The target is a Syntaxin N-terminal domain-containing protein.

Target sequence: MNDLLSDSFEIRRGQPSGGRDIELGANAPTSAGDQGMGDFFKKVQEIEKQNEKLDRLLRKLQDSHEESKAVTKAPAMKAIKQRMEKDVDEVGKVARYVKTKVEELDRENLSNRQKLGCGKGSGVDRSRTATTLYVAFQLF

Starting minibinder sequence: SSPEEEEEISEELEEEAEEILDEALENGLSGLEILSMFKSLVFRVAKKYPNSKRVVKKIAKVVHMKLVKGIQ

Here is the predicted structure of the unmutated complex.
């Protein structure tokens, strides 16, 4: 549950992460064959939207934690903890969804190697791999 | 550790991380395999340097920037 909050990856995705829904690398293969890039970038875009939701939830949890430090009355503390419990549950759901989609992308990247010009280590393969790592790295 | 010591360690590890990424992409490793390699690097750094939060953050930032630039 706390891996995204752990000391290992305390990098804030503060500024650019969610705003990068442009088709990274896709412009080079704009032909009708697109080498699987159109569907790929739709999935990347969806993952980036979910990463933004995770960021908002994590900020909300941080705020709730700070609020709890100033609370002295039991009913108010209980309300904060209940809100945090729901937010933690939602973080878990969204994180599991993103993890599954990233794993799906990675498998599709390997399958995409069967297309002509998309073999292991090709420009397209490296672009898909790097983009997939980029969105996955934002989680961790 | 001192800020100067952390900077030297960070620069060496940043260079290692860049080399790992470049080599892994050239060799066609999957994104999950590359992620596993970076998790291993972070684990080694955390084990060797207990106050390594800033170093790990710098490594992650360098990898992120290289991925963004390489995708463009």
């Amino acid at each position: 549950m706390n891996d995204l909050l752990s000391d290992s990856f305390e990098i804030r995705r503060g500024q650019p992460s969610g705003g990068r829904d442009i088709e990274l690398g896709a412009n080079a293969p704009t032909s009708a064959g697109d080498q699987g890039m159109g569907d790929f970038f739709k999935k990347v875009q969806e993952i980036e939207k979910q990463n933004e939701k995770l960021d908002r939830l994590l900020r909300k949890l941080q705020d709730s934690h700070e609020e709890s430090k100033a609370v002295t009355k039991a009913p108010a503390m209980k309300a904060i903890k209940q809100r945090m419990e729901k937010d933690v549950d939602e973080v878990g759901k969204v994180a599991r969804y993103v993890k599954t989609k990233v794993e799906e992308l990675d498998r599709e990247n390997l399958s995409n190697r069967q297309k002509l010009g998309c073999g292991k280590g090709s420009g397209v393969d490296r672009s898909r791999t790097a983009t997939t790592l980029y969105v996955a790295f934002q989680l961790f | 550790s001192s800020p100067e010591e952390e900077e030297e360690i960070s620069e060496e590890l940043e260079e290692e991380a860049e080399e790992i990424l470049d080599e892994a992409l050239e060799n066609g490793l999957s994104g999950l395999e590359i992620l596993s390699m970076f998790k291993s690097l972070v684990f080694r750094v955390a084990k060797k340097y207990p106050n390594s939060k800033r170093v790990v953050k710098k490594i992650a930032k360098v990898v992120h920037m290289k991925l963004v630039k390489g995708i463009q």

All structures and binding outcomes described here are computed predictions, and none has been measured.

## Round 1: L35Y

If L35Y is introduced into the binder, binding is predicted to weaken. Leu35, in binder helix 2, lies against target Leu133 and Phe140, whereas the tyrosine variant cannot be placed reliably on the target. A larger ring ending in a hydroxyl may fit this hydrophobic patch poorly. The starting design remains the baseline, the best design so far.

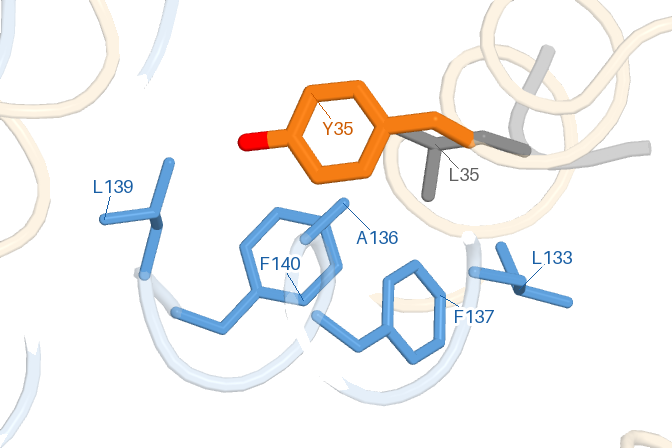
L35Y, with the old side chain in gray, the new one in orange, and target residues including Leu133, Phe137 and Phe140 in blue. Dashes in these pictures mark polar contacts in a single prediction; only those that persist from model to model count as bonds in the text.

## Round 2: H64A

The H64A variant, modelled with the target, appears to be a far stronger binder. Position 64, in binder helix 3, touches target Tyr134 as either histidine or alanine, but the binder repositions. Its Asp22 gains a salt bridge to target Arg126, its Leu25 rests against the same arginine, and its Glu26 makes a backbone hydrogen bond with target Lys120. Binder Ile34 leaves target Leu133, and binder Lys53 parts from target Asp7, breaking a salt bridge.

A plausible reading is that a methyl group suits this aromatic surface better than a bulky, polar imidazole, letting the helices settle differently. H64A is carried forward.

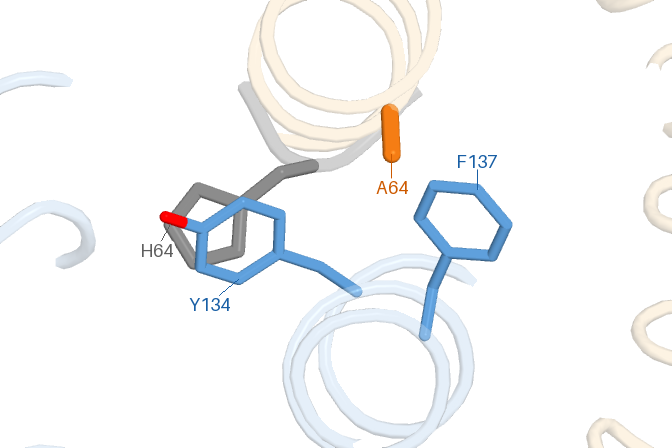
H64A beside target Tyr134 and Phe137, with the old binder laid onto the new pose.

## Round 3: K69A

According to the prediction, the K69A variant binds worse than the baseline. Lys69, in binder helix 3, has no consistent partner, while the alanine meets target Ile22 in a shifted pose. The binder gains hydrophobic contacts with target Val102, Leu133 and Ala136, but loses its salt bridge to target Arg126 and backbone hydrogen bonds with target Lys120 and Arg113. The cost may come from the rearrangement as a whole. The replacement is dropped.

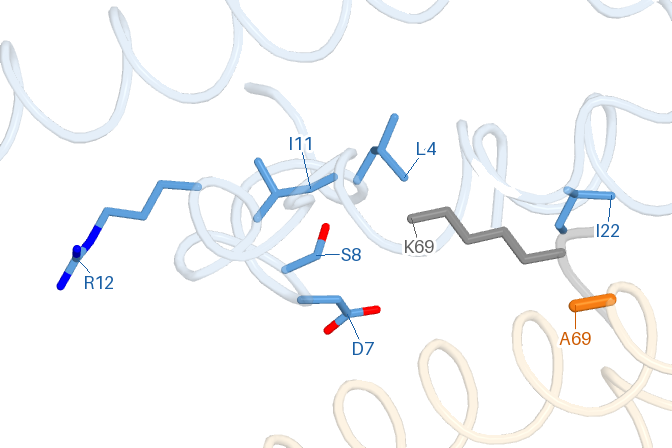
K69A with target residues including Asp7, Ile11 and Ile22.

## Round 4: K57V

The modelled complex suggests that K57V leaves binding about unchanged. Lys57, in binder helix 3, leans on target Phe140 and hydrogen bonds to its backbone. Valine keeps only the nonpolar contact. Binder Leu35 and Lys39 pick up target Ala136 and Phe137 respectively, while binder Ser30 loses its hydrogen bond to target Asp106. Added packing may offset the polar losses. Lys57 stays.

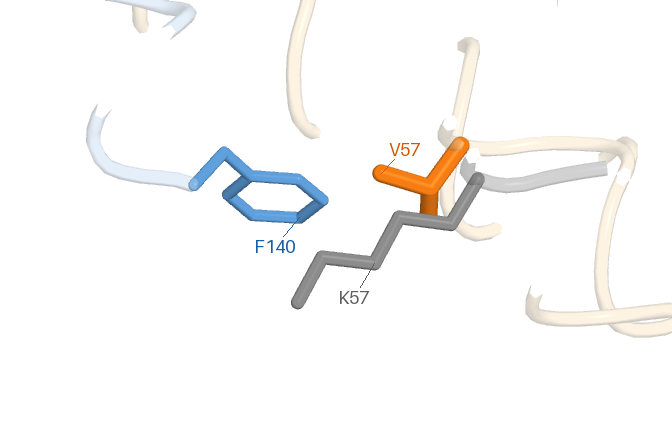
K57V next to target Phe140.

## Round 5: K69N

With K69N, predicted affinity stays about where it is. The lysine in binder helix 3 holds no lasting contact, and asparagine only grazes target Glu23. So marginal a touch probably offers little, and removing the positive charge carries no evident cost. The baseline is unchanged.

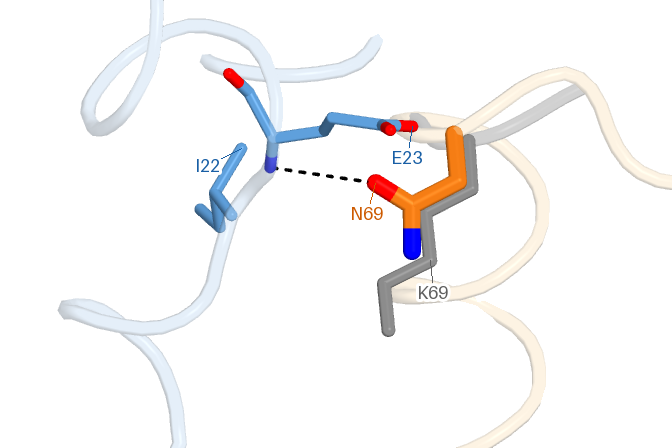
K69N near target Ile22 and Glu23, with the old binder overlaid on the new pose.

## Round 6: I71E

If the binder takes on I71E, binding is expected to weaken sharply. Ile71, at the end of binder helix 3, has no stable target contact in the baseline, and the glutamate variant yields no dependable pose, so contacts cannot explain the drop. In the starting design, however, this isoleucine lies against target Leu24, Ala130, Thr131 and Tyr134. A carboxylate may be unwelcome near that mostly nonpolar surface. Ile71 is retained.

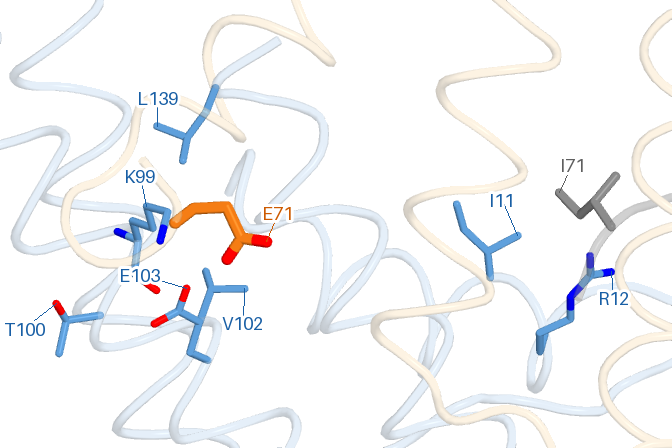
The I71E variant laid onto the earlier design's pose, with target residues including Ile11, Lys99 and Glu103.

## Round 7: F43K

Modelled in complex, the F43K variant seems no different as a binder. Neither side chain at this helix 2 position engages the target consistently. Elsewhere, binder Glu18 forms a salt bridge with target Arg126 and binder Lys39 reaches target Phe137, without a clear benefit. The replacement is not adopted.

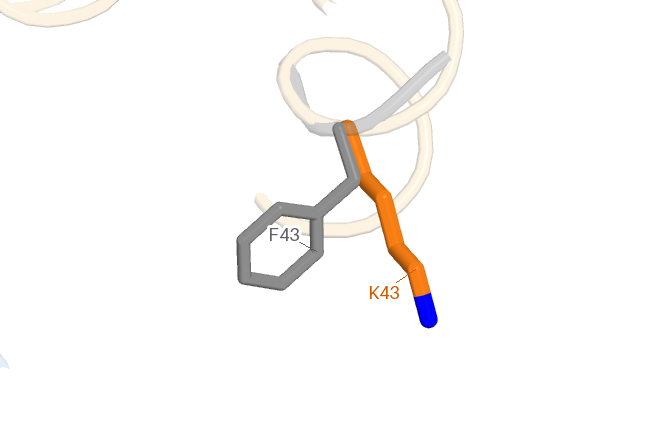
F43K, with the old binder laid onto the new pose and no target residue close enough to draw.

## Round 8: K69Q

The prediction has the K69Q variant binding about as well as the baseline. Glutamine, like lysine, finds no regular partner from this spot in binder helix 3. Both are polar and comfortable in a helix, which may make them interchangeable here. Lys69 remains.

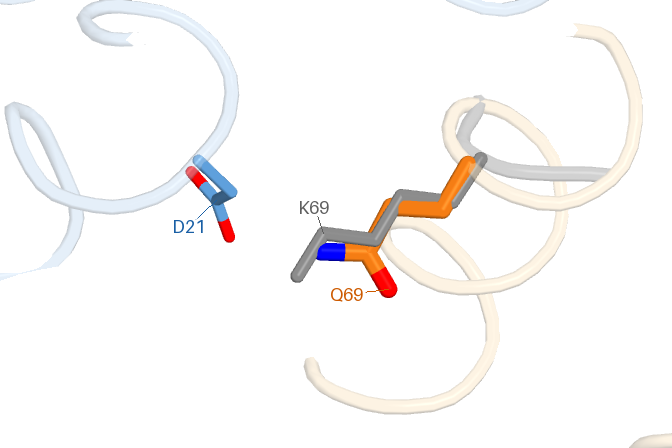
K69Q near target Asp21, with the old binder superimposed on the new pose.

## Round 9: S30N

The modelled complex indicates that S30N greatly loosens binding. Ser30, in the binder loop before helix 2, hydrogen bonds to target Asp106 and touches target Leu110. Asparagine still touches both but makes no such bond, and binder Leu32 loses both its packing and its backbone hydrogen bond with target Asp106.

The serine's own bond disappears harmlessly in round 4, so the likelier problem is that the larger amide disturbs how the start of helix 2 sits on the target's aspartate. Ser30 is kept.

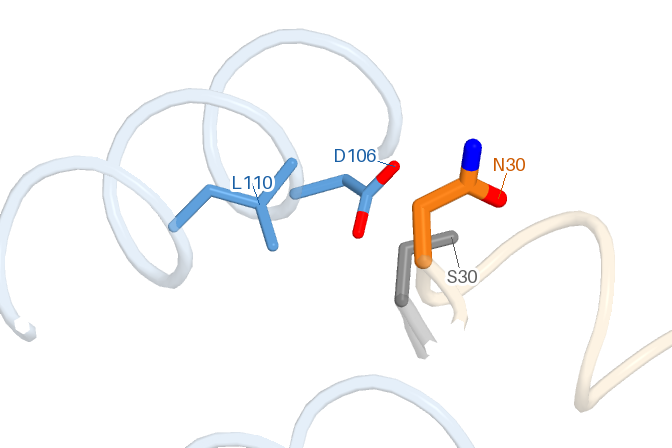
S30N with target Asp106 and Leu110.

## Round 10: F43M

In the case of F43M, computed affinity holds roughly steady. Methionine replaces an aromatic ring in binder helix 2 with a flexible nonpolar chain, and neither keeps contact with the target. Together with F43K, this suggests that position 43 contributes little to recognition. The baseline stands.

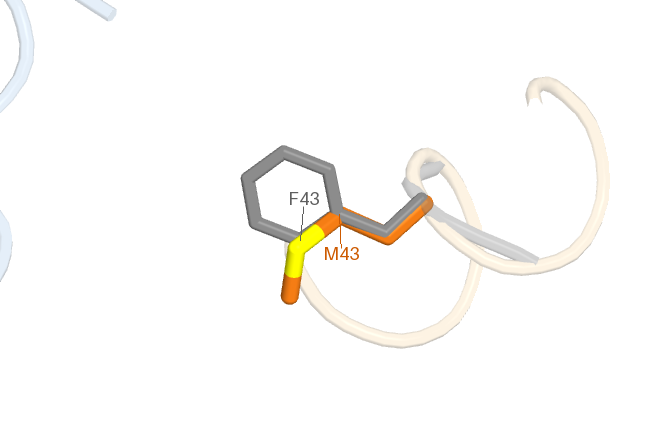
F43M, with the old binder overlaid on the new pose and no target residue within drawing range.

## Round 11: V68L

If V68L is introduced, binding is predicted to stay about the same. Val68, in binder helix 3, sits against target Ala130 and Tyr134, and the longer leucine also reaches target Leu133 and Phe137. The pose moves, bringing binder Ile34 onto target Leu133 and binder Lys61 onto target Phe140, with a hydrogen bond to its backbone.

The polar links to target Arg126, Lys120 and Arg113 are lost, so broader hydrophobic coverage seems merely to compensate. The same links break in round 3, which suggests that their loss alone does not decide an outcome. Val68 stays.

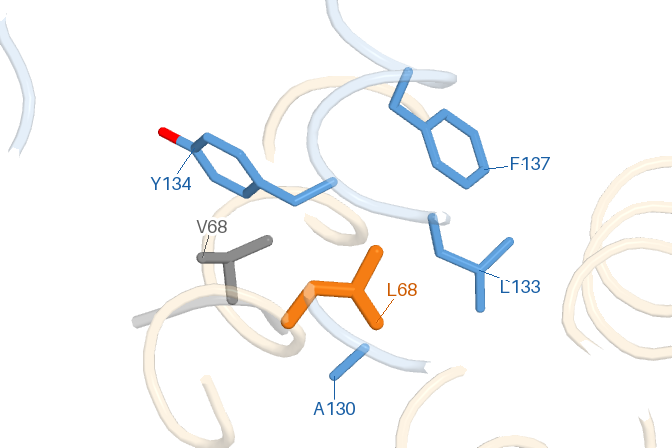
V68L among target Ala130, Leu133, Tyr134 and Phe137, with the old binder laid onto the new pose.

## Round 12: L67F

The L67F variant, modelled with the target, looks like a stronger binder. Leu67, in binder helix 3, only skims target Ala130 and Leu133, and phenylalanine just brushes the latter. The larger changes come with a shift in pose: binder Ile34 meets target Leu133, and binder Phe38 and Lys61 meet target Phe140. Binder Asp22 gives up its salt bridge to target Arg126, and binder Leu25 leaves target Arg126 and Thr129.

Since the ring itself touches so little of the target, it may act by altering how the binder's helices pack together and present their nonpolar face. L67F joins H64A in the baseline.

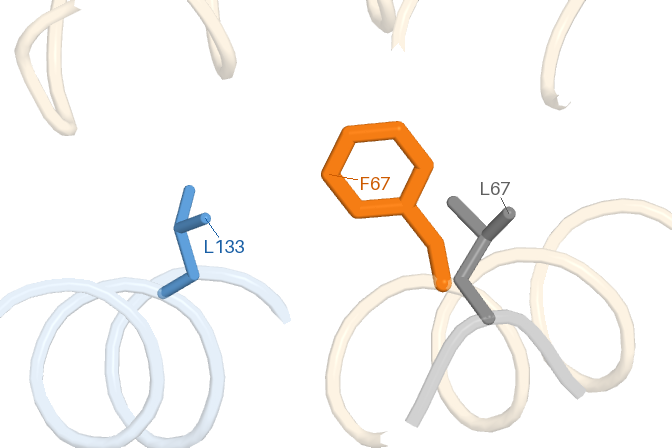
L67F beside target Leu133, with the old binder superimposed on the new pose.

## Round 13: Q72R

According to the prediction, the Q72R variant binds far worse than the baseline. Gln72, the binder's last residue, rests on target Ala130, whereas arginine finds no settled partner. The binder shifts, gaining contacts with target Val102 and Leu133, but its Ser30, Phe38 and Met65 separate from target Leu110, Phe140 and Phe137 respectively. A long cationic side chain may be hard to accommodate by target Ala130, a helical turn from the positively charged Arg126. Gln72 is retained.

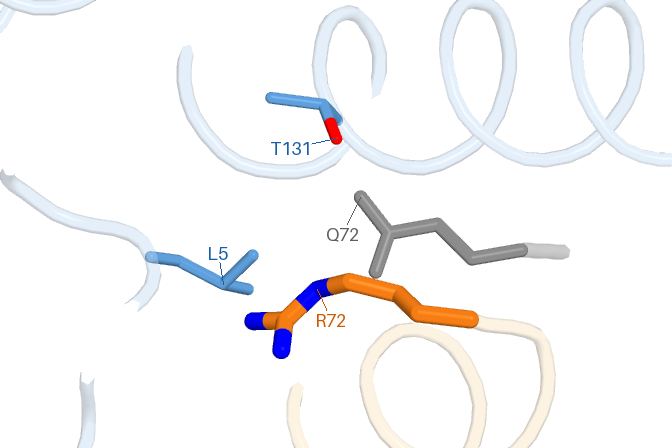
Q72R with target Leu5 and Thr131, the old binder laid onto the new pose.

## Round 14: E15S

The modelled complex suggests that E15S makes no real difference to binding. Neither glutamate nor serine maintains a target contact from this position in binder helix 1, so the negative charge appears dispensable for the interface. The replacement is not carried forward.

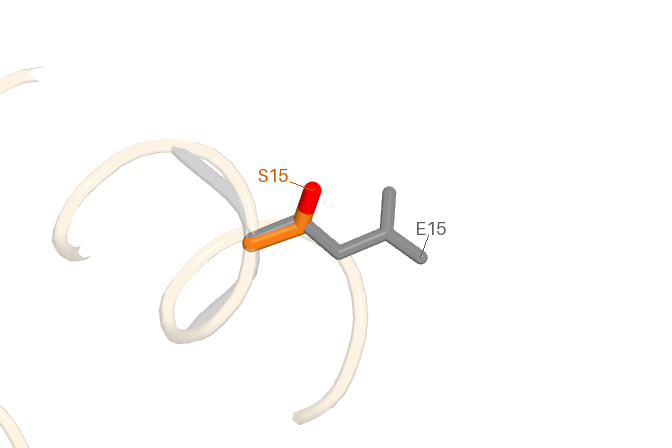
E15S, with the old binder overlaid on the new pose and no target residue near enough to show.

## Round 15: K58R

With K58R, affinity is expected to stay put. The replacement preserves the positive charge at a site in binder helix 3 where neither residue reliably reaches the target. Nearby binder Lys61 loses its contact with target Phe140, which suggests that this contact carries little weight. Lys58 remains.

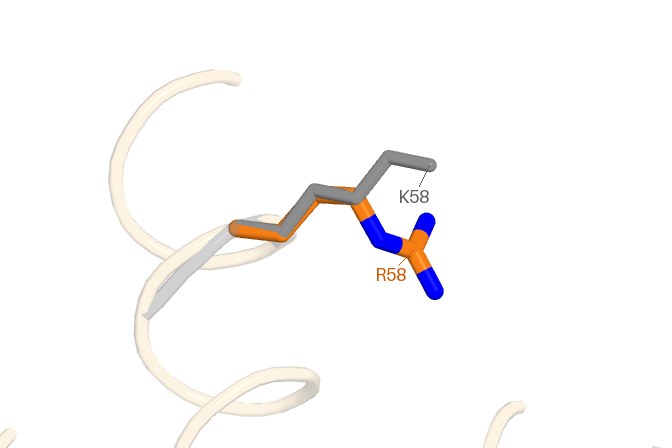
K58R, with the old binder laid onto the new pose and no target residue within drawing range.

## Round 16: L25V

If L25V is made, predicted binding remains much the same. Leu25, in binder helix 1, now only glances off target Arg126, and the shorter valine has no regular contact. Binder Lys61 again leaves target Phe140, and binder Ile71 loses its backbone hydrogen bond with target Arg126. Neither interaction looks essential in this pose. The baseline keeps Leu25.

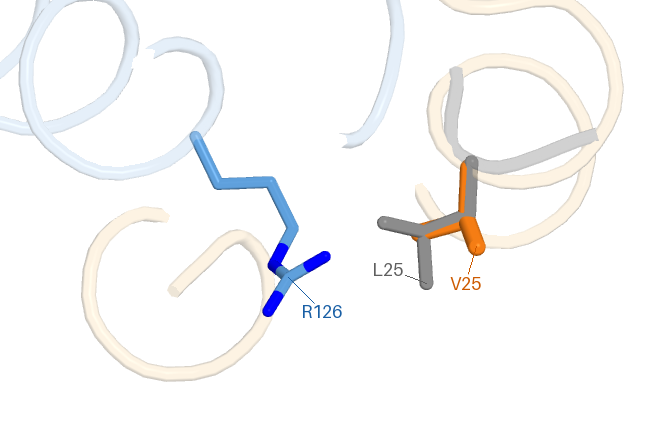
L25V near target Arg126.

## Round 17: K69A

The K69A variant, now modelled on the H64A/L67F baseline, is seemingly no different as a binder. The pose moves, but neither lysine nor alanine at this helix 3 position holds on to the target. The same replacement is unfavorable in round 3, before L67F, so its effect apparently depends on the surrounding design. It is not adopted.

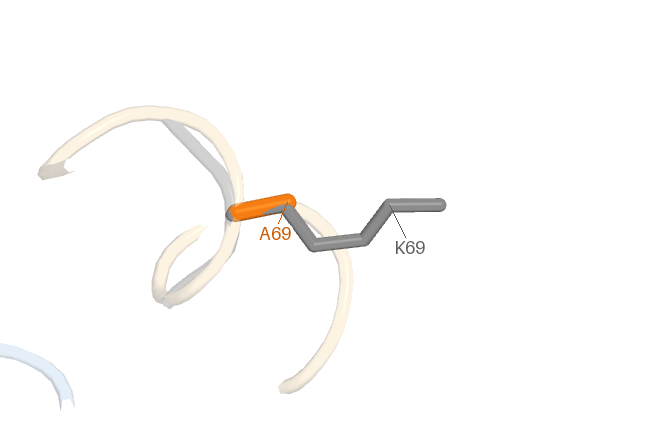
K69A, with the old binder superimposed on the new pose and no target residue close enough to draw.

## Round 18: M65E

The prediction has the M65E variant binding worse than the baseline. Met65, in binder helix 3, lies across target Tyr134 and Phe137. Glutamate keeps neither contact, the pose shifts, and binder Lys61 comes off target Phe140. Methionine's flexible, polarizable side chain suits aromatic rings, while a carboxylate is costly to remove from water, which probably explains the loss. Met65 stays.

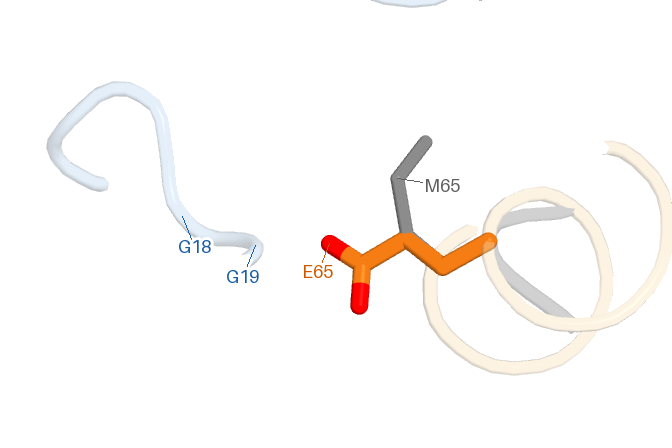
M65E with target Gly18 and Gly19, the old binder overlaid on the new pose.

## The final design and what the target favors

The best design overall is H64A/L67F, predicted to bind far better than the start, with a confidently modelled interface.

Final sequence: SSPEEEEEISEELEEEAEEILDEALENGLSGLEILSMFKSLVFRVAKKYPNSKRVVKKIAKVVAMKFVKGIQ

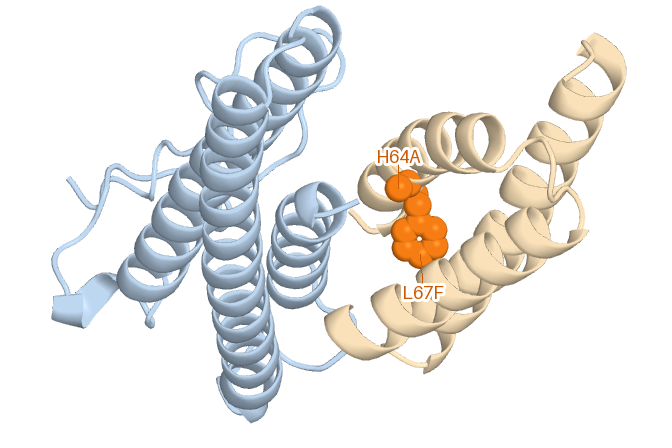
The final complex, with the target in pale blue, the binder in pale orange and the H64A/L67F side chains as orange spheres.

The predictions favor a largely nonpolar face, built from binder helices 2 and 3, over target Ala130, Leu133, Tyr134, Phe137 and Phe140. From helix 2, binder Ile34 covers target Leu133, binder Leu35 and Phe38 meet target Phe137, and binder Phe38 and Lys39 meet target Phe140. Leucine is preferred to tyrosine at position 35.

In binder helix 3, they favor a small alanine at 64 against target Phe137, methionine at 65 against the target's aromatic rings, and valine or leucine at 68. Phenylalanine is preferred to leucine at 67, probably for an indirect effect on the pose. Binder Ile71 and Gln72 complete the face at target Ala130, and both fare much better than the charged alternatives tried.

A polar anchor lies where the binder's loop enters helix 2. Binder Gly28 makes a backbone hydrogen bond with target Arg113, and binder Gly31 and Leu32 do so with target Asp106. The compact serine at binder position 30 appears to preserve this fit.

The predictions argue against enlarging that serine to asparagine, putting tyrosine at 35, or introducing glutamate at 65 or 71 or arginine at 72. The replacements tried at binder positions 15, 25, 43, 57 and 58 change little, and those at 69 bring no gain. Both predicted improvements come with a shift in pose, so a replacement in helix 3 is best judged across the whole interface.